User: A tyrosine on a strand of my target, a bacterial DUF736 domain-containing protein, lies against a helix of my 92-residue minibinder.

Target: MATIGTFTSTENGFTGSIRTLALNVKARISRVENPSDKGPQFRVYAGSVELGAAWQKTSEQGRDYLSVKLDDPSFPAPIYATLAEVEGEDGLQLIWSRPNRD

Starting binder: SKYPRLMAKYRRQMRYYYRKGSRLNRKYVKAQRRYMALRRAGRSAARVRRILRRLRRRMDFYWDKMAAANERKMQALFKLQDEQRAARAAAQ

How do they fit together?

Model: That tyrosine is Tyr80. The binder's second helix crosses it and neighbouring strands, while the first meets target loops around Pro76 and Pro99. All structures and binding effects here come from computed models of the complex, not from measurements.

User: What is your verdict on A67T: a help, a hindrance, or neither?

Model: A large predicted hindrance. Ala67, on the second helix, rests against target Tyr80, and with threonine no reliable binding arrangement emerges. Branching at the beta carbon, right beside the backbone, may suit this helical position poorly.

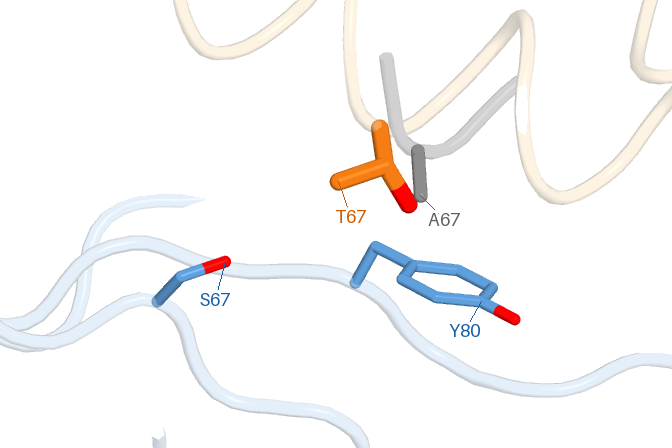
A67T is shown with the old side chain gray, the new one orange, and target Ser67 and Tyr80 blue. Dashes in these pictures mark polar contacts in a single prediction; the text goes by what most predictions agree on, which may be fewer bonds.

User: Does R19M improve binding?

Model: No, it's predicted to be roughly neutral. Arg19, on the first helix, only grazes target Asn100, and methionine finds no lasting contact, so little seems at stake.

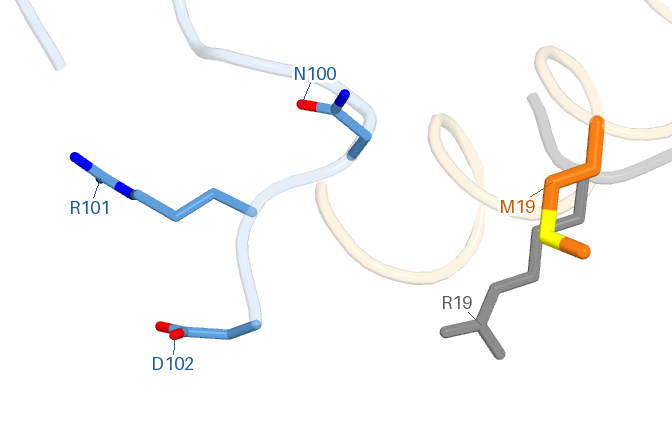
R19M is shown with target Asn100, Arg101 and Asp102.

User: Is N25R with M74I affinity-enhancing, affinity-reducing, or affinity-neutral?

Model: Strongly affinity-enhancing in the prediction, making this mutant the current lead. On the first helix, Arg25 keeps asparagine's contact with target Pro76, and its long, positive side chain adds a salt bridge to target Asp71 and a hydrogen bond to the Phe75 backbone. On the second, Ile74 touches target Thr82 as methionine does. The new bonds point to arginine, but this pair alone cannot assign credit.

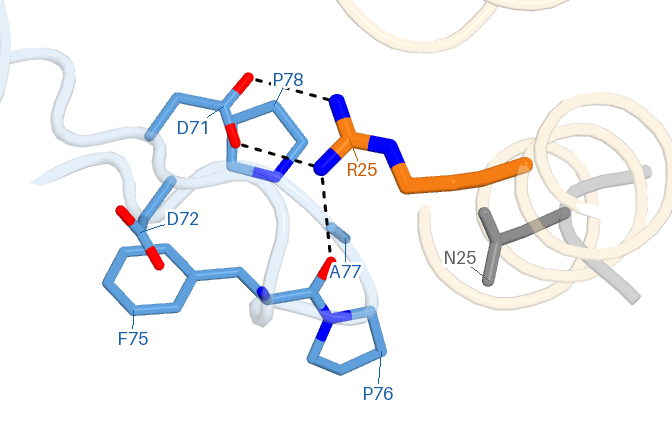
N25R is shown with target Asp71, Phe75 and Pro76.

User: Can I order E71D without losing binding?

Model: Yes, binding is expected to hold steady. The second helix's Glu71 hydrogen-bonds to target Tyr65 and Ser67. The shorter aspartate keeps Ser67 and trades Tyr65 for a salt bridge to target Lys57, apparently an even exchange. The current lead keeps glutamate.

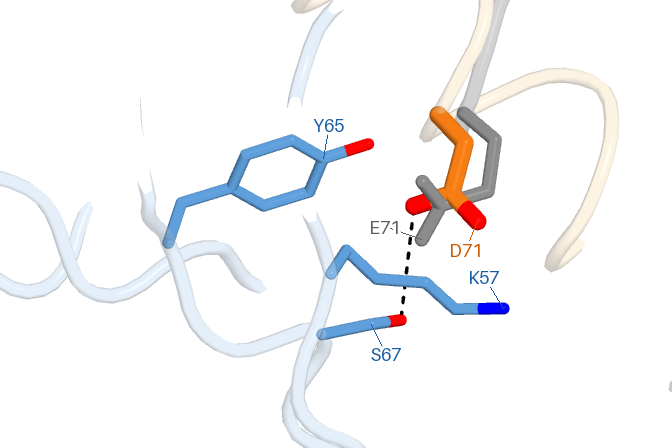
E71D is shown with target Lys57, Tyr65 and Ser67.

User: Is S22M with I74H a help, a hindrance, or neither?

Model: A major hindrance, as modelled. On the first helix, Met22 leans on target Pro76, which serine only brushes. Binder His74 keeps the contact with target Thr82, hydrogen-bonds to it, and reaches Met1 and Ile95. However, binder Arg25 loses its bonds to target Asp71 and Phe75. Burying a polar histidine may be costly, but neither swap is isolated.

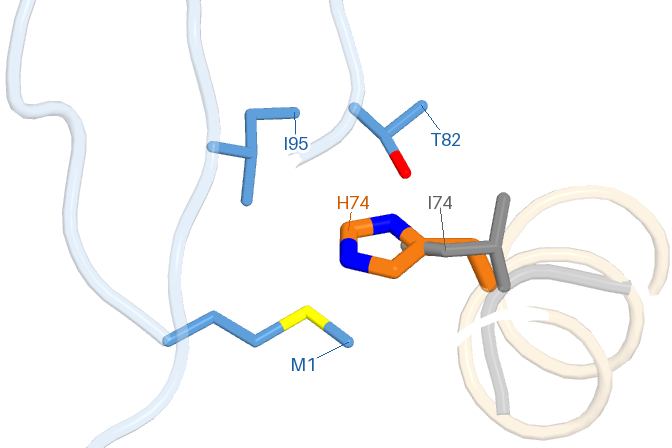
I74H is shown with target Met1, Thr82 and Ile95.

User: Does Y18F with S22D improve binding?

Model: No, predicted binding is far worse. The first helix's Tyr18 lies against target Ala77 and Pro99, with binder Ser22 near target Pro76, and the mutant cannot be placed with confidence. The missing tyrosine hydroxyl, a charge beside proline, or both could be responsible.

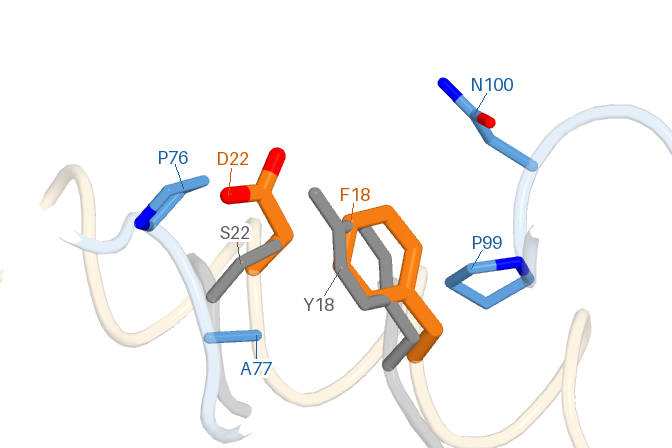
Y18F and S22D are shown with target Pro76, Ala77, Pro99 and Asn100.

User: How would you categorise F78Y for affinity?

Model: Sharply affinity-reducing, by prediction. Phe78, on the second helix, nestles among target Ser59, Arg63, Tyr65 and Ala84. Tyrosine keeps all but Ala84. Its hydroxyl may be poorly accommodated, though the contacts hardly explain so large a drop.

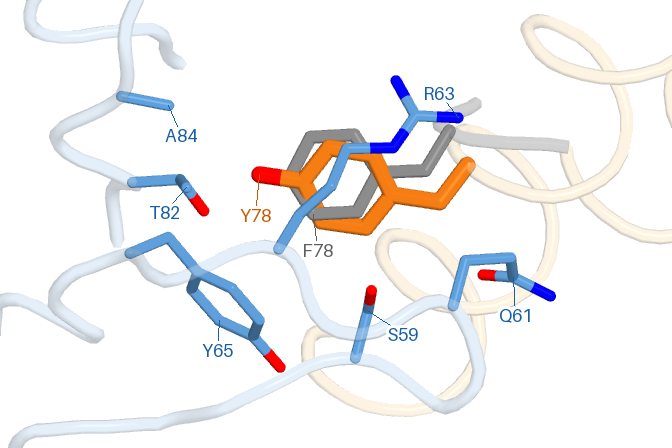
F78Y is shown with target Ser59, Arg63, Tyr65 and Ala84.

User: Can I order A67W without worrying about binding?

Model: Yes, modelled binding holds about steady. Tryptophan keeps alanine's contact with target Tyr80, reaches Trp55 and hydrogen-bonds to target Ser67. Bulk alone therefore seems not to be threonine's problem. The extra contacts bring no clear gain, and the swap is not kept.

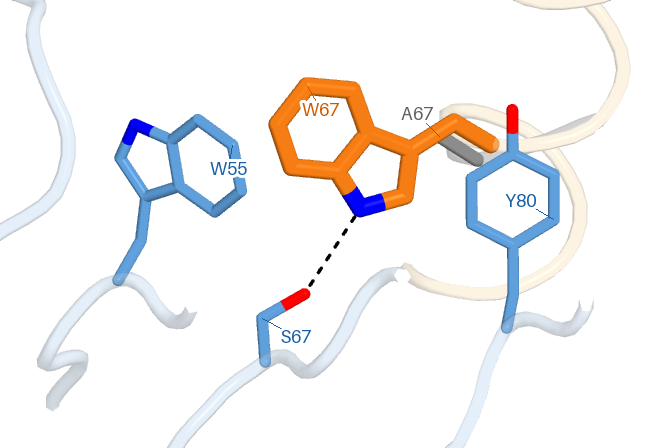
A67W is shown with target Trp55, Ser67 and Tyr80.

User: What is your verdict on R25Y?

Model: A severe predicted hindrance. Binder Arg25 engages target Asp71, Phe75 and Pro76, whereas tyrosine yields no convincing complex. A rigid, neutral ring probably cannot replace a flexible, positive hydrogen-bond donor at this loop.

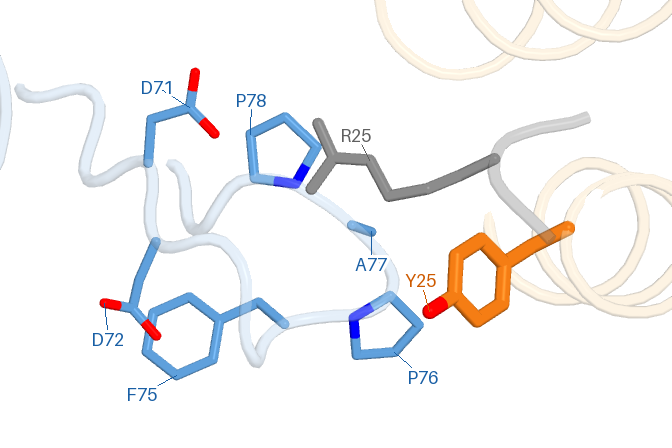
R25Y is shown with target Asp71, Phe75 and Pro76.

User: Does R15N improve binding?

Model: No, it computes as roughly neutral. The first helix's Arg15 touches target Pro99 and Asn100 and pairs with Asp102. Asparagine keeps Pro99 and hydrogen-bonds to the Asn100 backbone, perhaps offsetting the lost salt bridge. Arginine stays.

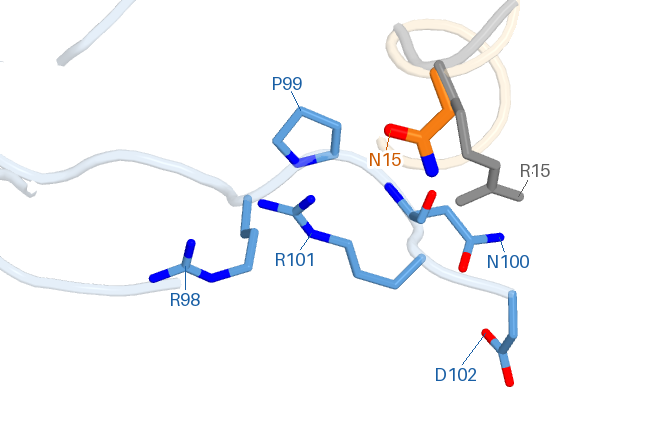
R15N is shown with target Pro99, Asn100 and Asp102.

User: Categorise A67V: affinity-enhancing, affinity-reducing, or affinity-neutral.

Model: Heavily affinity-reducing in the model. Where alanine sits against target Tyr80, valine leaves the binder without a dependable placement. Valine shares threonine's shape but has no hydroxyl, which suggests that beta branching, more than polarity, is the trouble. It may crowd the tyrosine ring or strain the helix.

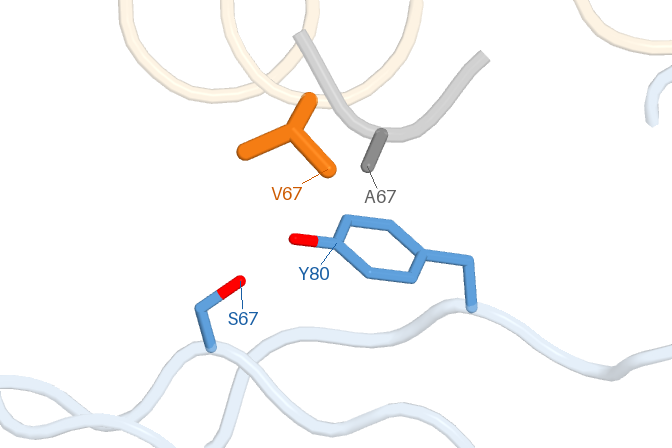
A67V is shown with target Ser67 and Tyr80.

User: Can I order R11Q without losing binding?

Model: Yes, binding is predicted to improve, and the swap joins the current lead. Arg11, on the first helix, touches target Ser97 and forms a salt bridge with Asp102. Glutamine instead hydrogen-bonds to the target backbone at Arg98 and Arg101. Binder Arg15 also gains a backbone hydrogen bond with target Pro99, and binder Arg19 bonds to target Asn100. The smaller amide may let the target's tail settle against the helix.

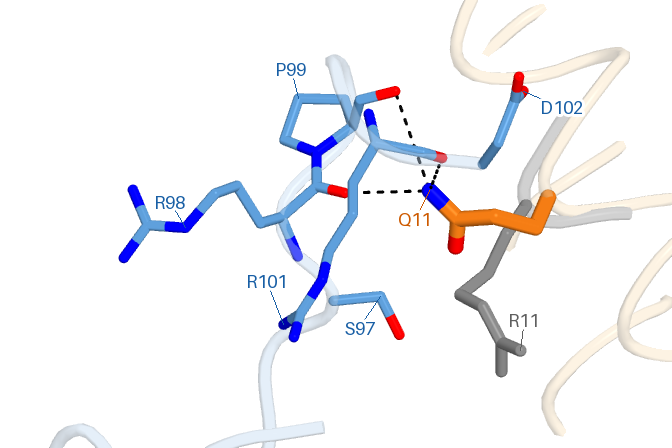
R11Q is shown with target Ser97, Arg98, Arg101 and Asp102.

User: Is N70Y a help, a hindrance, or neither?

Model: Neither, really, as predicted. Asn70, on the second helix, touches target Tyr80. Tyrosine keeps that contact, extends to target Ala81 and Ser97, and hydrogen-bonds to Thr82 and the Ile95 backbone. The first helix picks up contacts too. Why all this brings no clear benefit is not evident, and the current lead retains asparagine.

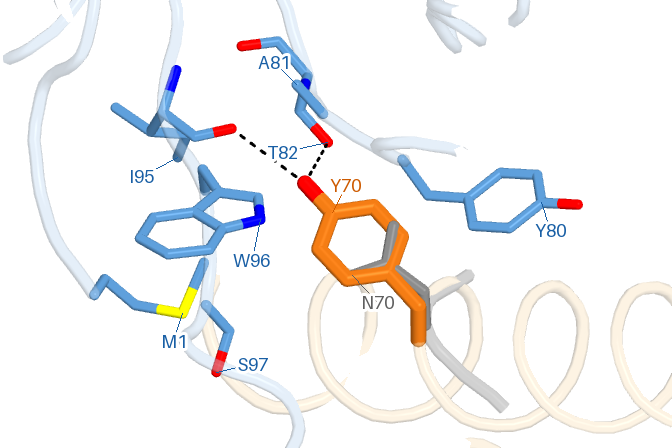
N70Y is shown with target Tyr80, Ala81, Thr82, Ile95 and Ser97.

User: Does A67G improve binding?

Model: Yes, computed binding improves, and this mutant becomes the current lead. Without alanine's methyl group, binder Gly67 hardly meets target Tyr80, but the backbone of binder Trp63, one turn away, now hydrogen-bonds to that tyrosine. Glycine usually destabilises helices, yet here it may make room for the ring. The gain comes even though binder Arg25 loses its bonds to target Asp71 and Phe75, and binder Phe78 parts from target Ser59.

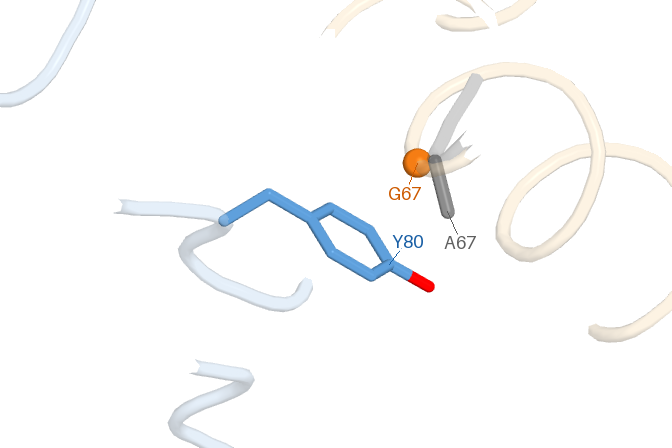
A67G is shown with target Tyr80.

User: Which affinity category does I74M fall into?

Model: Affinity-neutral, according to the prediction. Binder Ile74 lies against target Met1 and Thr82, and methionine keeps both while adding Ile95. Either hydrophobic side chain seems to serve, and isoleucine stays. Since this undoes half of the earlier pair, N25R probably supplies most of that gain, although the binder now differs elsewhere.

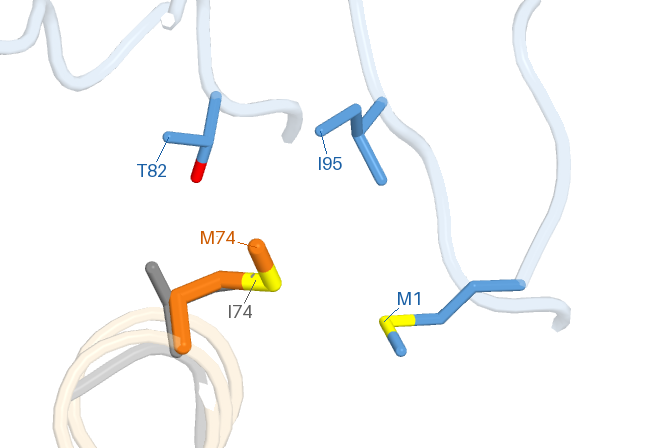
I74M is shown with target Met1, Thr82 and Ile95.

User: Can I order F78W without giving up binding?

Model: Yes, binding is expected to stay about level. Binder Phe78 now rests on target Arg63 and Tyr65. The larger tryptophan also covers Ser59, Thr82 and Ala84, and its backbone bonds to target Gln61. Binder Glu71 gains a salt bridge to target Lys57 but loses its bond to Ser67, and binder Gln81 loses its bond to target Arg63. These shifts may cancel out, and the swap is not kept.

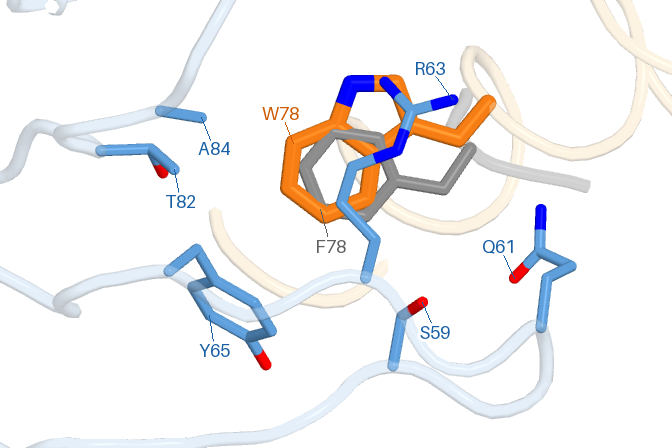
F78W is shown with target Ser59, Gln61, Arg63, Tyr65, Thr82 and Ala84.

User: Which design comes out best overall?

Model: The mutant carrying R11Q, N25R, A67G and M74I. It is predicted to bind far better than the start, with a confidently modelled interface.

Final binder: SKYPRLMAKYQRQMRYYYRKGSRLRRKYVKAQRRYMALRRAGRSAARVRRILRRLRRRMDFYWDKMGAANERKIQALFKLQDEQRAARAAAQ

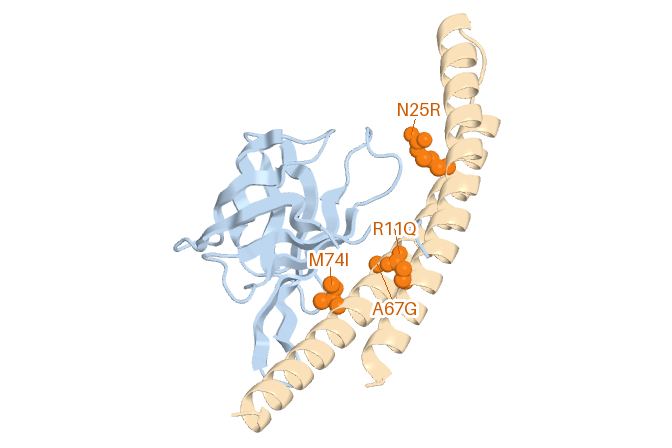
The whole final complex is shown with the target pale blue, the binder pale orange, and side chains that differ from the start as orange spheres.

User: What does this target want from a binder?

Model: The predictions favor a second helix that fits closely around target Tyr80, flanking it with Trp63, Met66 and Asn70. At binder position 67, glycine does best, alanine and tryptophan are tolerated, and beta-branched threonine and valine fare badly. Further along, they favor an acid at 71 facing target Ser67, isoleucine or methionine at 74 against target Met1 and Thr82, and phenylalanine or tryptophan at 78 over target Arg63 and Tyr65.

On the first helix, they favor arginine at 25 beside target Pro76 and glutamine at 11 bonding to the backbone of the target's tail. Binder Tyr18 bridges target Ala77 and Pro99, while positions 15 and 19 tolerate the swaps tried. The predictions argue against tyrosine at 25 or 78, and against S22M with I74H or Y18F with S22D. Extra contacts alone do not reliably raise predicted affinity.